# Side-chain mutations in a helical minibinder against ribosomal protein uL23

This site on uL23, a protein of the bacterial large ribosomal subunit, poses a problem of mixed chemistry. Exposed nonpolar side chains lie among carboxylates and an arginine, so a binder must cover a greasy surface while accommodating charges that are costly to remove from water.

Target sequence: MSEVLKKPLITEKLTRLQAEGKYAFKVDKYASKPEIKKAVQQRYPEVKVGKVNTMIMPSKPKGRFTQSGYIEGRAKVWKKAIVTLKEGEIDFFSEI

Starting minibinder, 68 residues: SEREKMIKILKKIIKILKKIKNNLKKLLKSLKKIKMSKKIRRKITVAGTLVLIRIQDTMEELQEVINQ

Predicted complex (target, then binder):
Amino acid sequence: MSEVLKKPLITEKLTRLQAEGKYAFKVDKYASKPEIKKAVQQRYPEVKVGKVNTMIMPSKPKGRFTQSGYIEGRAKVWKKAIVTLKEGEIDFFSEI
Amino acid sequence: SEREKMIKILKKIIKILKKIKNNLKKLLKSLKKIKMSKKIRRKITVAGTLVLIRIQDTMEELQEVINQ
């Protein structure tokens, strides 16, 4: 089975949400909220998840050059999860 | 050459930034050993993480100049 949690999302904007106990992840596109909650608690056993919000995000298309010219790539969507913790903290700075 | 002198300095700056990054990560990790409120710990961790992001971005920008 593909990994439900793909990676933490680390930007200045998302990092500021951590003051509110909110942590952003790239997750499997087909993962449900209960699956994401379970995966987060498995990965970080000291935390308790209260709320999971998900949203579908666009990505930049990747094109390539061929002998006949430029071929525009297809945009693929991905899923972002914002996980609000009831208890505990996650240290995303370790990933930098 | 002047370019070689520039690259030498940029590499030194990157080396120093990497050292600061690693030390800051160690210090942030050790915060868990200190008694403090959850609210205060979160504020410090967020501030420190923002600094780490900025250091990493700066190192990447300097490396791009070297690779020019």

All structures and outcomes here are computed, with effects on binding inferred from scoring the interfaces of predicted complexes.

Initially, binder helix 1 meets target D91, F93, S94 and I96. Binder helix 2 also reaches target F93 and I96, along with E89 and the stretch from I10 to A19. Mutations are always in the binder, and each design is built on and compared with the baseline, the best design so far.

## K to L at position 21 and V to G at position 46

The design with L21 and G46 is far inferior by the score. In the baseline, binder K21 on helix 1 only grazes target I96, while V46 on helix 2 rests against target T15, Q18 and A19. The mutant has no reliable predicted pose. Glycine plausibly removes packing and loosens the helix, but the two mutations are not separated.

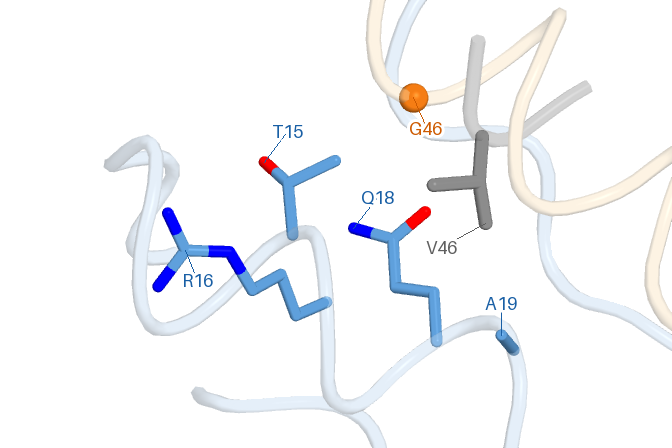
V to G at position 46, with the old side chain gray, the new residue orange and target T15, R16, Q18 and A19 blue. Only one of the repeated predictions is pictured each time, with dashes for its possible hydrogen bonds; the discussion ignores those that don't recur across predictions.

## E to M at position 2 and D to R at position 57

Together, M2 and R57 are superior by the score, and both enter the baseline. Position 2 on helix 1 makes no lasting target contact in either form. On helix 2, D57 also makes none, whereas R57 forms a salt bridge with target E12. Replacing a negative charge with a positive one near this carboxylate is the likely benefit, although M2 may contribute.

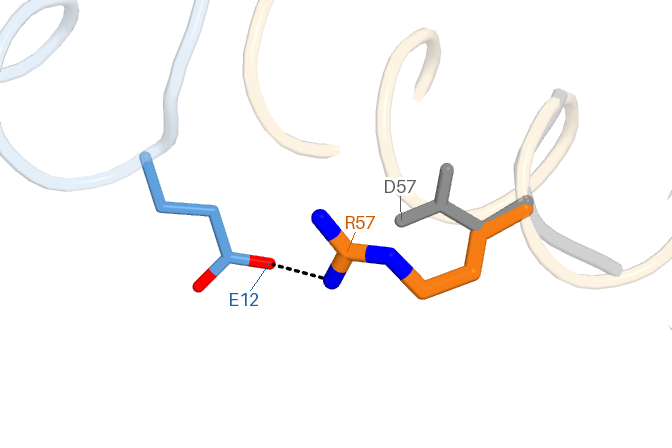
D to R at position 57, with target E12.

## L to V at position 28 and R to E at position 42

By the score, the combination of V28 and E42 is far inferior. Baseline L28 on helix 1 covers target F93, and R42 on helix 2 lies against target A19. The mutant cannot be placed with confidence. Valine may fall short of the ring, and glutamate may be repelled by nearby target E89.

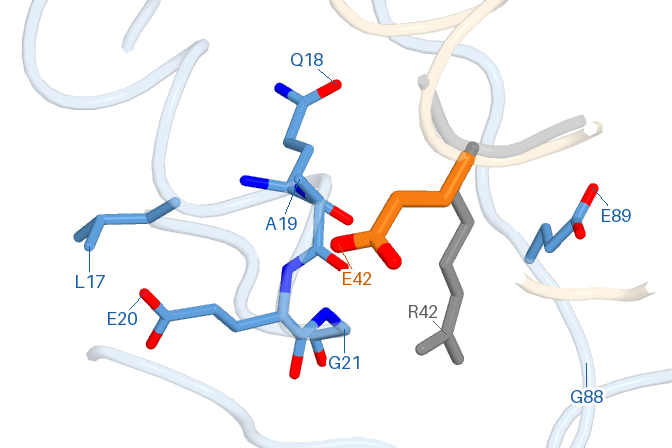
R to E at position 42, laid onto the earlier design's pose, with target residues including A19, E20 and E89.

## I to Y at position 53

Y53 alone makes the design far inferior by the score. Binder I53 on helix 2 fits against target I10 and E12, and with tyrosine there, no dependable pose emerges. The space probably suits a compact aliphatic group better than a long, rigid phenol.

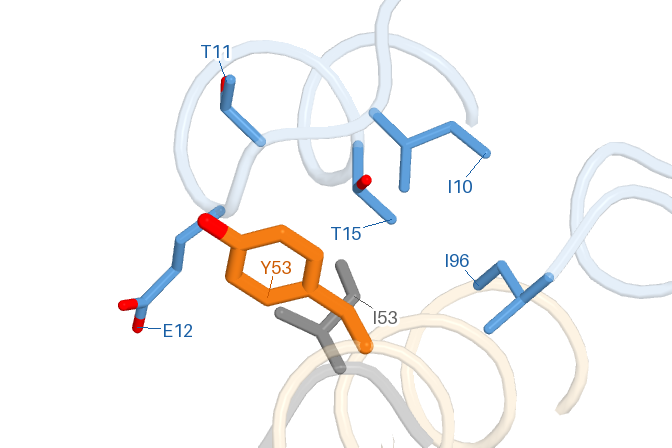
I to Y at position 53, with target I10, T11, E12, T15 and I96.

## R to Y at position 42

The Y42 design is far inferior to the baseline by the score. Binder R42 touches target A19. Tyrosine keeps that contact, adds packing against target E89 and hydrogen-bonds to the backbone of target G88. These added contacts do not explain the result, though losing a positive charge beside an acidic loop might.

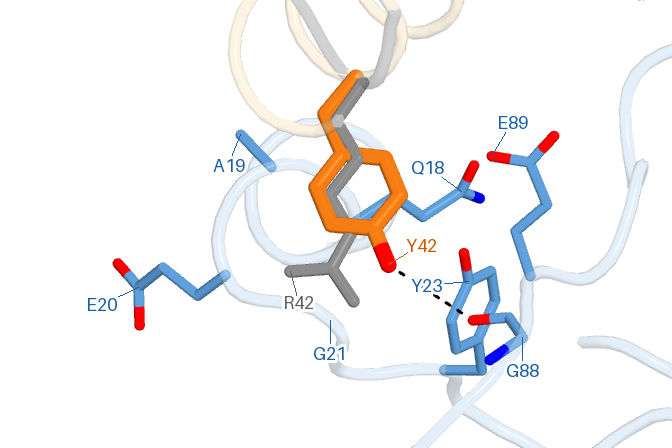
R to Y at position 42, with target residues including A19, G88 and E89.

## L to I at position 28 and L to Y at position 50

Pairing I28 with Y50 proves far inferior by the score. In the baseline, L28 contacts target F93, and L50 on helix 2 nestles among target E12, T15 and R16. The mutant's placement is uncertain. Altered branching at 28 or aromatic bulk at 50 could each spoil the fit.

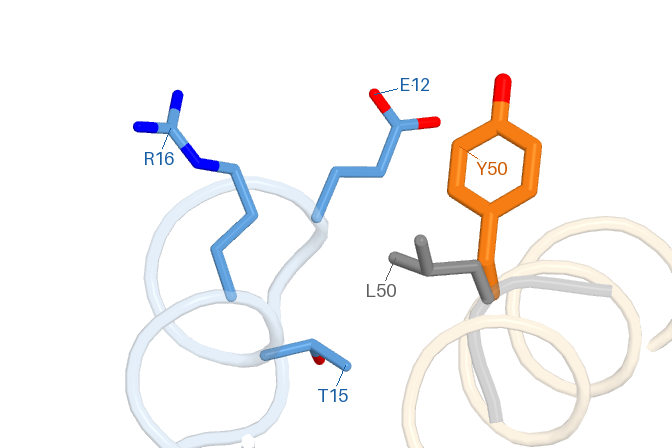
L to Y at position 50, with target E12, T15 and R16.

## K to M at position 26 and T to V at position 45

With M26 and V45, the design is superior by the score and becomes the baseline. Position 26 on helix 1 has no persistent target contact before or after. On helix 2, V45 meets target F93 as threonine does, and binder R41 gains a salt bridge to target D91. Exchanging a hydroxyl for a methyl plausibly suits the nonpolar ring, although this mutation is not tested alone.

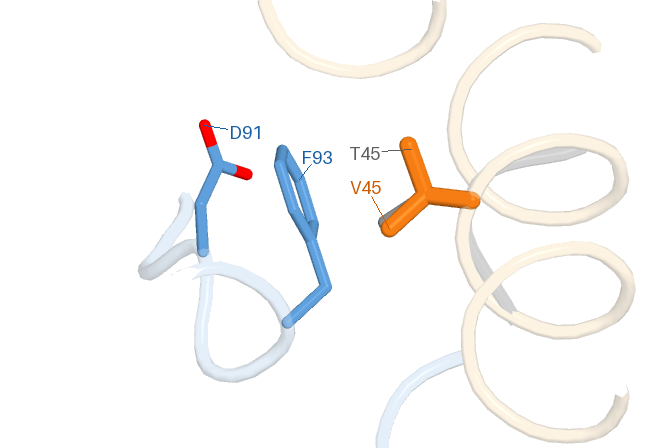
T to V at position 45, with target D91 and F93.

## V to T at position 46 and L to Y at position 50

Introducing T46 and Y50 gives a far inferior design by the score. Binder T46 retains target T15 and A19 and hydrogen-bonds to the A19 backbone, but loses valine's contact with target Q18. Binder Y50 touches only target E12, giving up T15 and R16. The new hydrogen bond apparently cannot offset the reduced packing along this target helix.

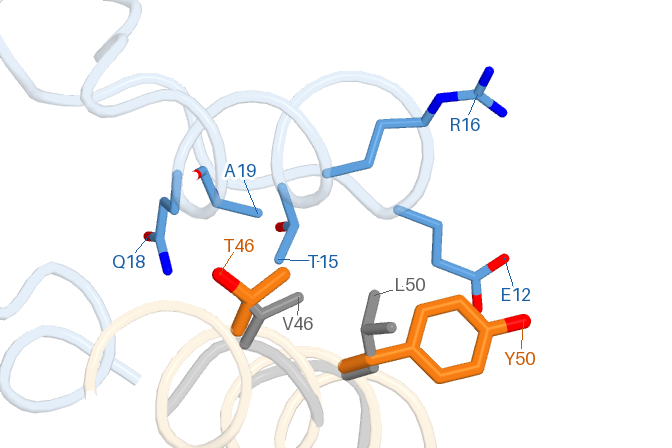
V to T at position 46 and L to Y at position 50, with target E12, T15, R16, Q18 and A19.

## K to W at position 21 and K to R at position 38

The design carrying W21 and R38 is far inferior by the score. Both baseline lysines are peripheral: K21 brushes target I96, and K38 on helix 2 skims target G88 and E89. No trustworthy pose is predicted for the mutant, and such marginal contacts leave the large decline unexplained.

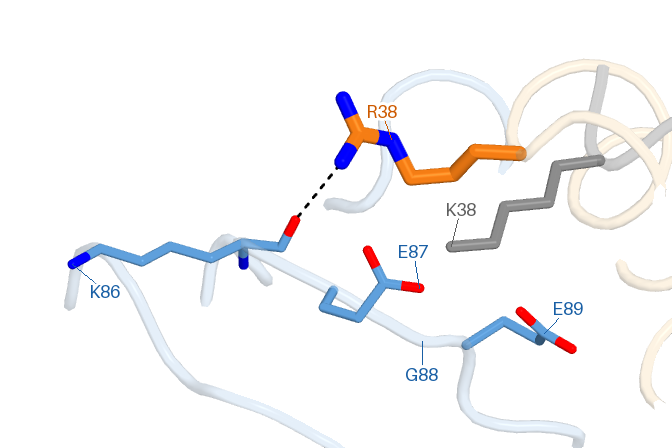
K to R at position 38, with target K86, E87, G88 and E89.

## L to Y at position 52 and R to K at position 54

By the score, Y52 with K54 is far inferior. On helix 2 of the baseline, L52 spans target F93 and I96, while R54 forms a salt bridge with target E12. The new contacts cannot be assigned reliably. Tyrosine may crowd the nonpolar patch, and the shorter lysine may pair less well with the carboxylate.

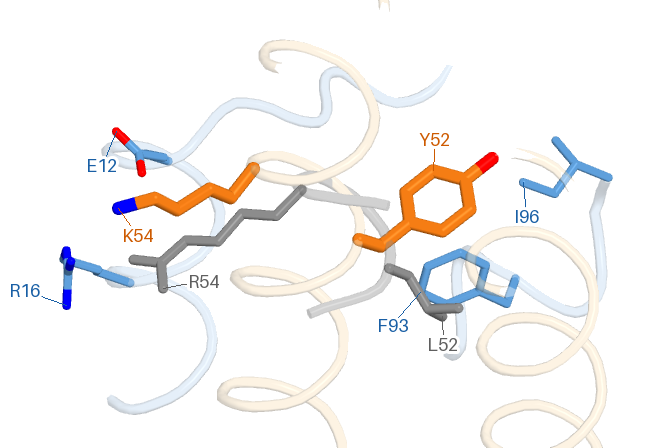
L to Y at position 52 and R to K at position 54, with target E12, R16, F93 and I96.

## R to M at position 41 and R to L at position 54

M41 and L54 leave the design far inferior by the score. Baseline R41 on helix 2 forms salt bridges with target E89 and D91, and R54 with target E12. Neither replacement holds a steady contact, and binder R57 also loses its bridge to target E12. Lost charge pairing at both ends of the site is the probable cause.

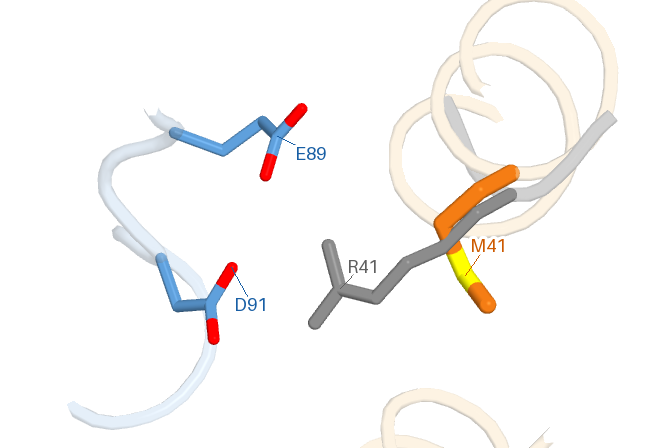
R to M at position 41, with target E89 and D91.

## K to R at position 11 and K to E at position 18

The design with R11 and E18 is about equivalent by the score, and the baseline stands. Neither helix 1 position engages the target steadily before or after mutation, which is consistent with their tolerance of change.

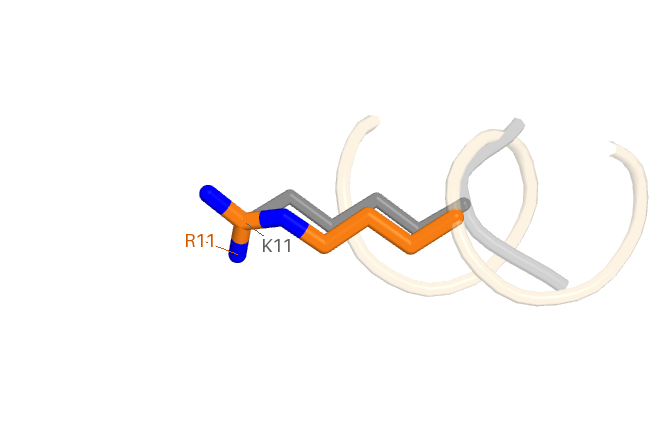
K to R at position 11, with no target residue near enough to draw.

## L to I at position 50

On its own, I50 is superior by the score, and it joins the baseline. Like leucine, it contacts target E12, T15 and R16, and neighbouring binder V46 now reaches target R16 as well. Because the two side chains are isomers, the gain probably comes from shape, with branching nearer the backbone fitting this helical surface more closely.

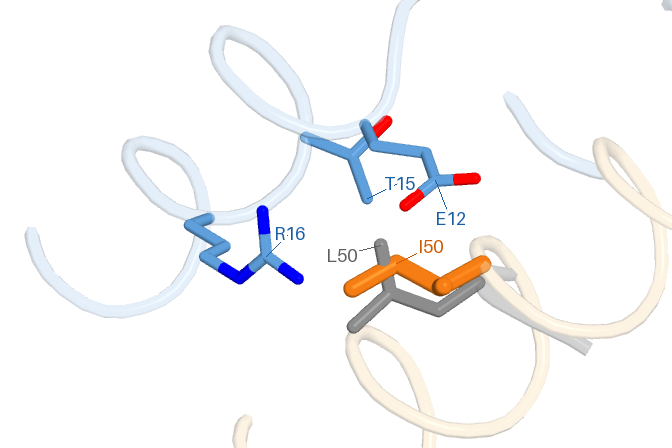
L to I at position 50, with target E12, T15 and R16.

## L to V at position 52

The V52 design is far inferior by the score. Binder L52 touches both target F93 and I96, whereas valine reaches only I96. Other contacts shift too, including loss of the bridge from binder R41 to target D91. Taken with the tyrosine design, this suggests that position 52 needs leucine's reach without aromatic bulk.

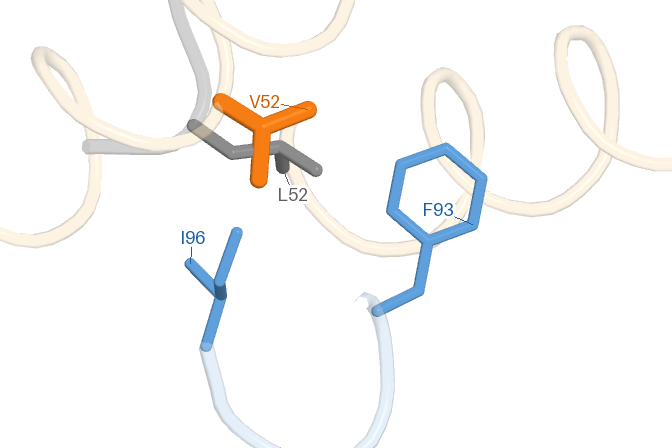
L to V at position 52, with target F93 and I96.

## K to E at position 5 and R to A at position 54

Combining E5 and A54 is inferior by the score. Position 5 on helix 1 has no stable target contact either way. Alanine removes binder R54's packing and salt bridge with target E12, and binder I53 loses that partner too. It also removes a positive charge close to target R16, but the lost attraction seems to matter more.

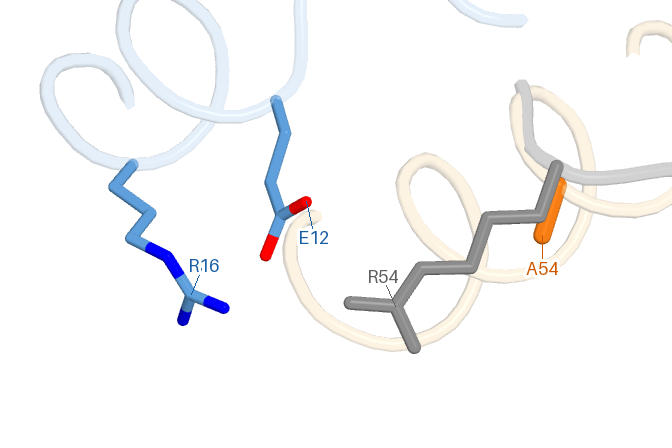
R to A at position 54, with target E12 and R16.

## K to R at position 25 and I to V at position 50

With R25 and V50, the design is inferior to the baseline by the score. On helix 1, R25 keeps lysine's hydrogen bond to the backbone of target I96 but leans on target F93 instead of S94. Binder V50 retains target E12 and T15 while losing R16. Valine may be too short here, although either mutation could be responsible.

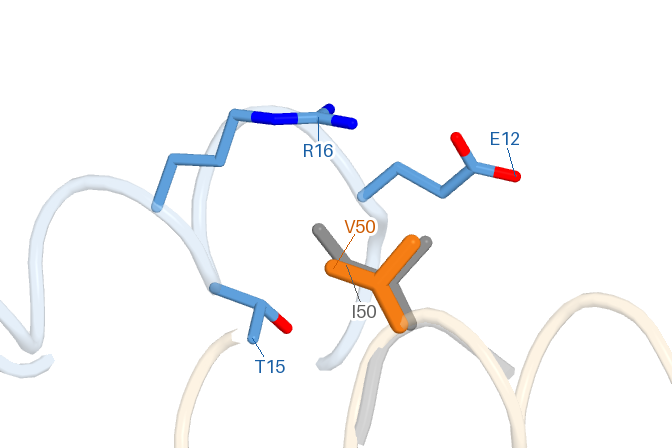
I to V at position 50, with target E12, T15 and R16.

## K to L at position 25 and R to N at position 41

L25 together with N41 is far inferior by the score. Leucine settles against target F93, giving up lysine's contact with target S94 and its hydrogen bond to the target I96 backbone. Asparagine loses arginine's salt bridges to target E89 and D91 and makes no steady contact. The added nonpolar packing apparently cannot replace these polar links.

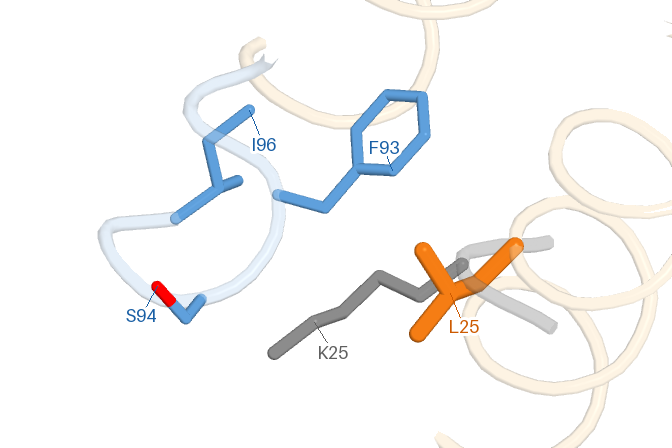
K to L at position 25, with target F93, S94 and I96.

## The design with M2, M26, V45, I50 and R57

The best design overall carries these five mutations. It is far superior to the start by the score, and its interface is predicted with confidence.

Final sequence: SMREKMIKILKKIIKILKKIKNNLKMLLKSLKKIKMSKKIRRKIVVAGTIVLIRIQRTMEELQEVINQ

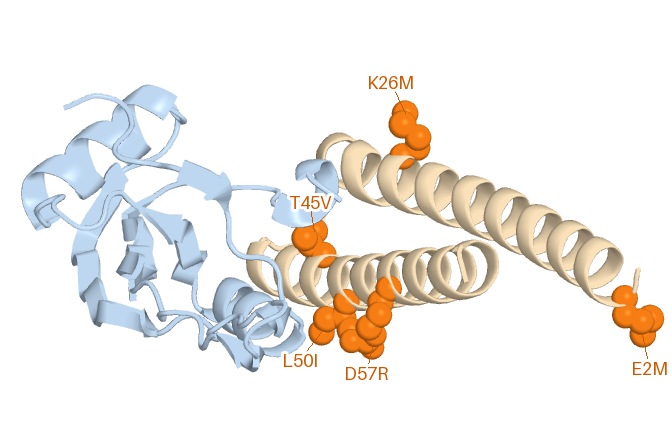
The whole final complex, with the target pale blue, the binder pale orange and side chains that differ from the start as orange spheres.

The predictions favor a closely fitted, largely aliphatic centre. Binder L28, V45 and L52 surround target F93, with T49 spanning target F93 and T15, while binder V46, I50 and I53 follow the target surface from I10 to A19. Single mutations support isoleucine over leucine at 50, leucine over valine at 52 and isoleucine over tyrosine at 53.

Around this centre, the predictions favor long, positively charged side chains. Binder R54 and R57 pair with target E12, binder K32, R41 and R42 meet the target loop bearing E89 and D91, and binder K25 hydrogen-bonds to the backbone of target I96.

They disfavor shortening the central side chains, removing the surrounding positive charges, and placing tyrosine at binder position 42, 50, 52 or 53. Much of this evidence comes from paired mutations, so the overall pattern is better supported than the contribution of each residue.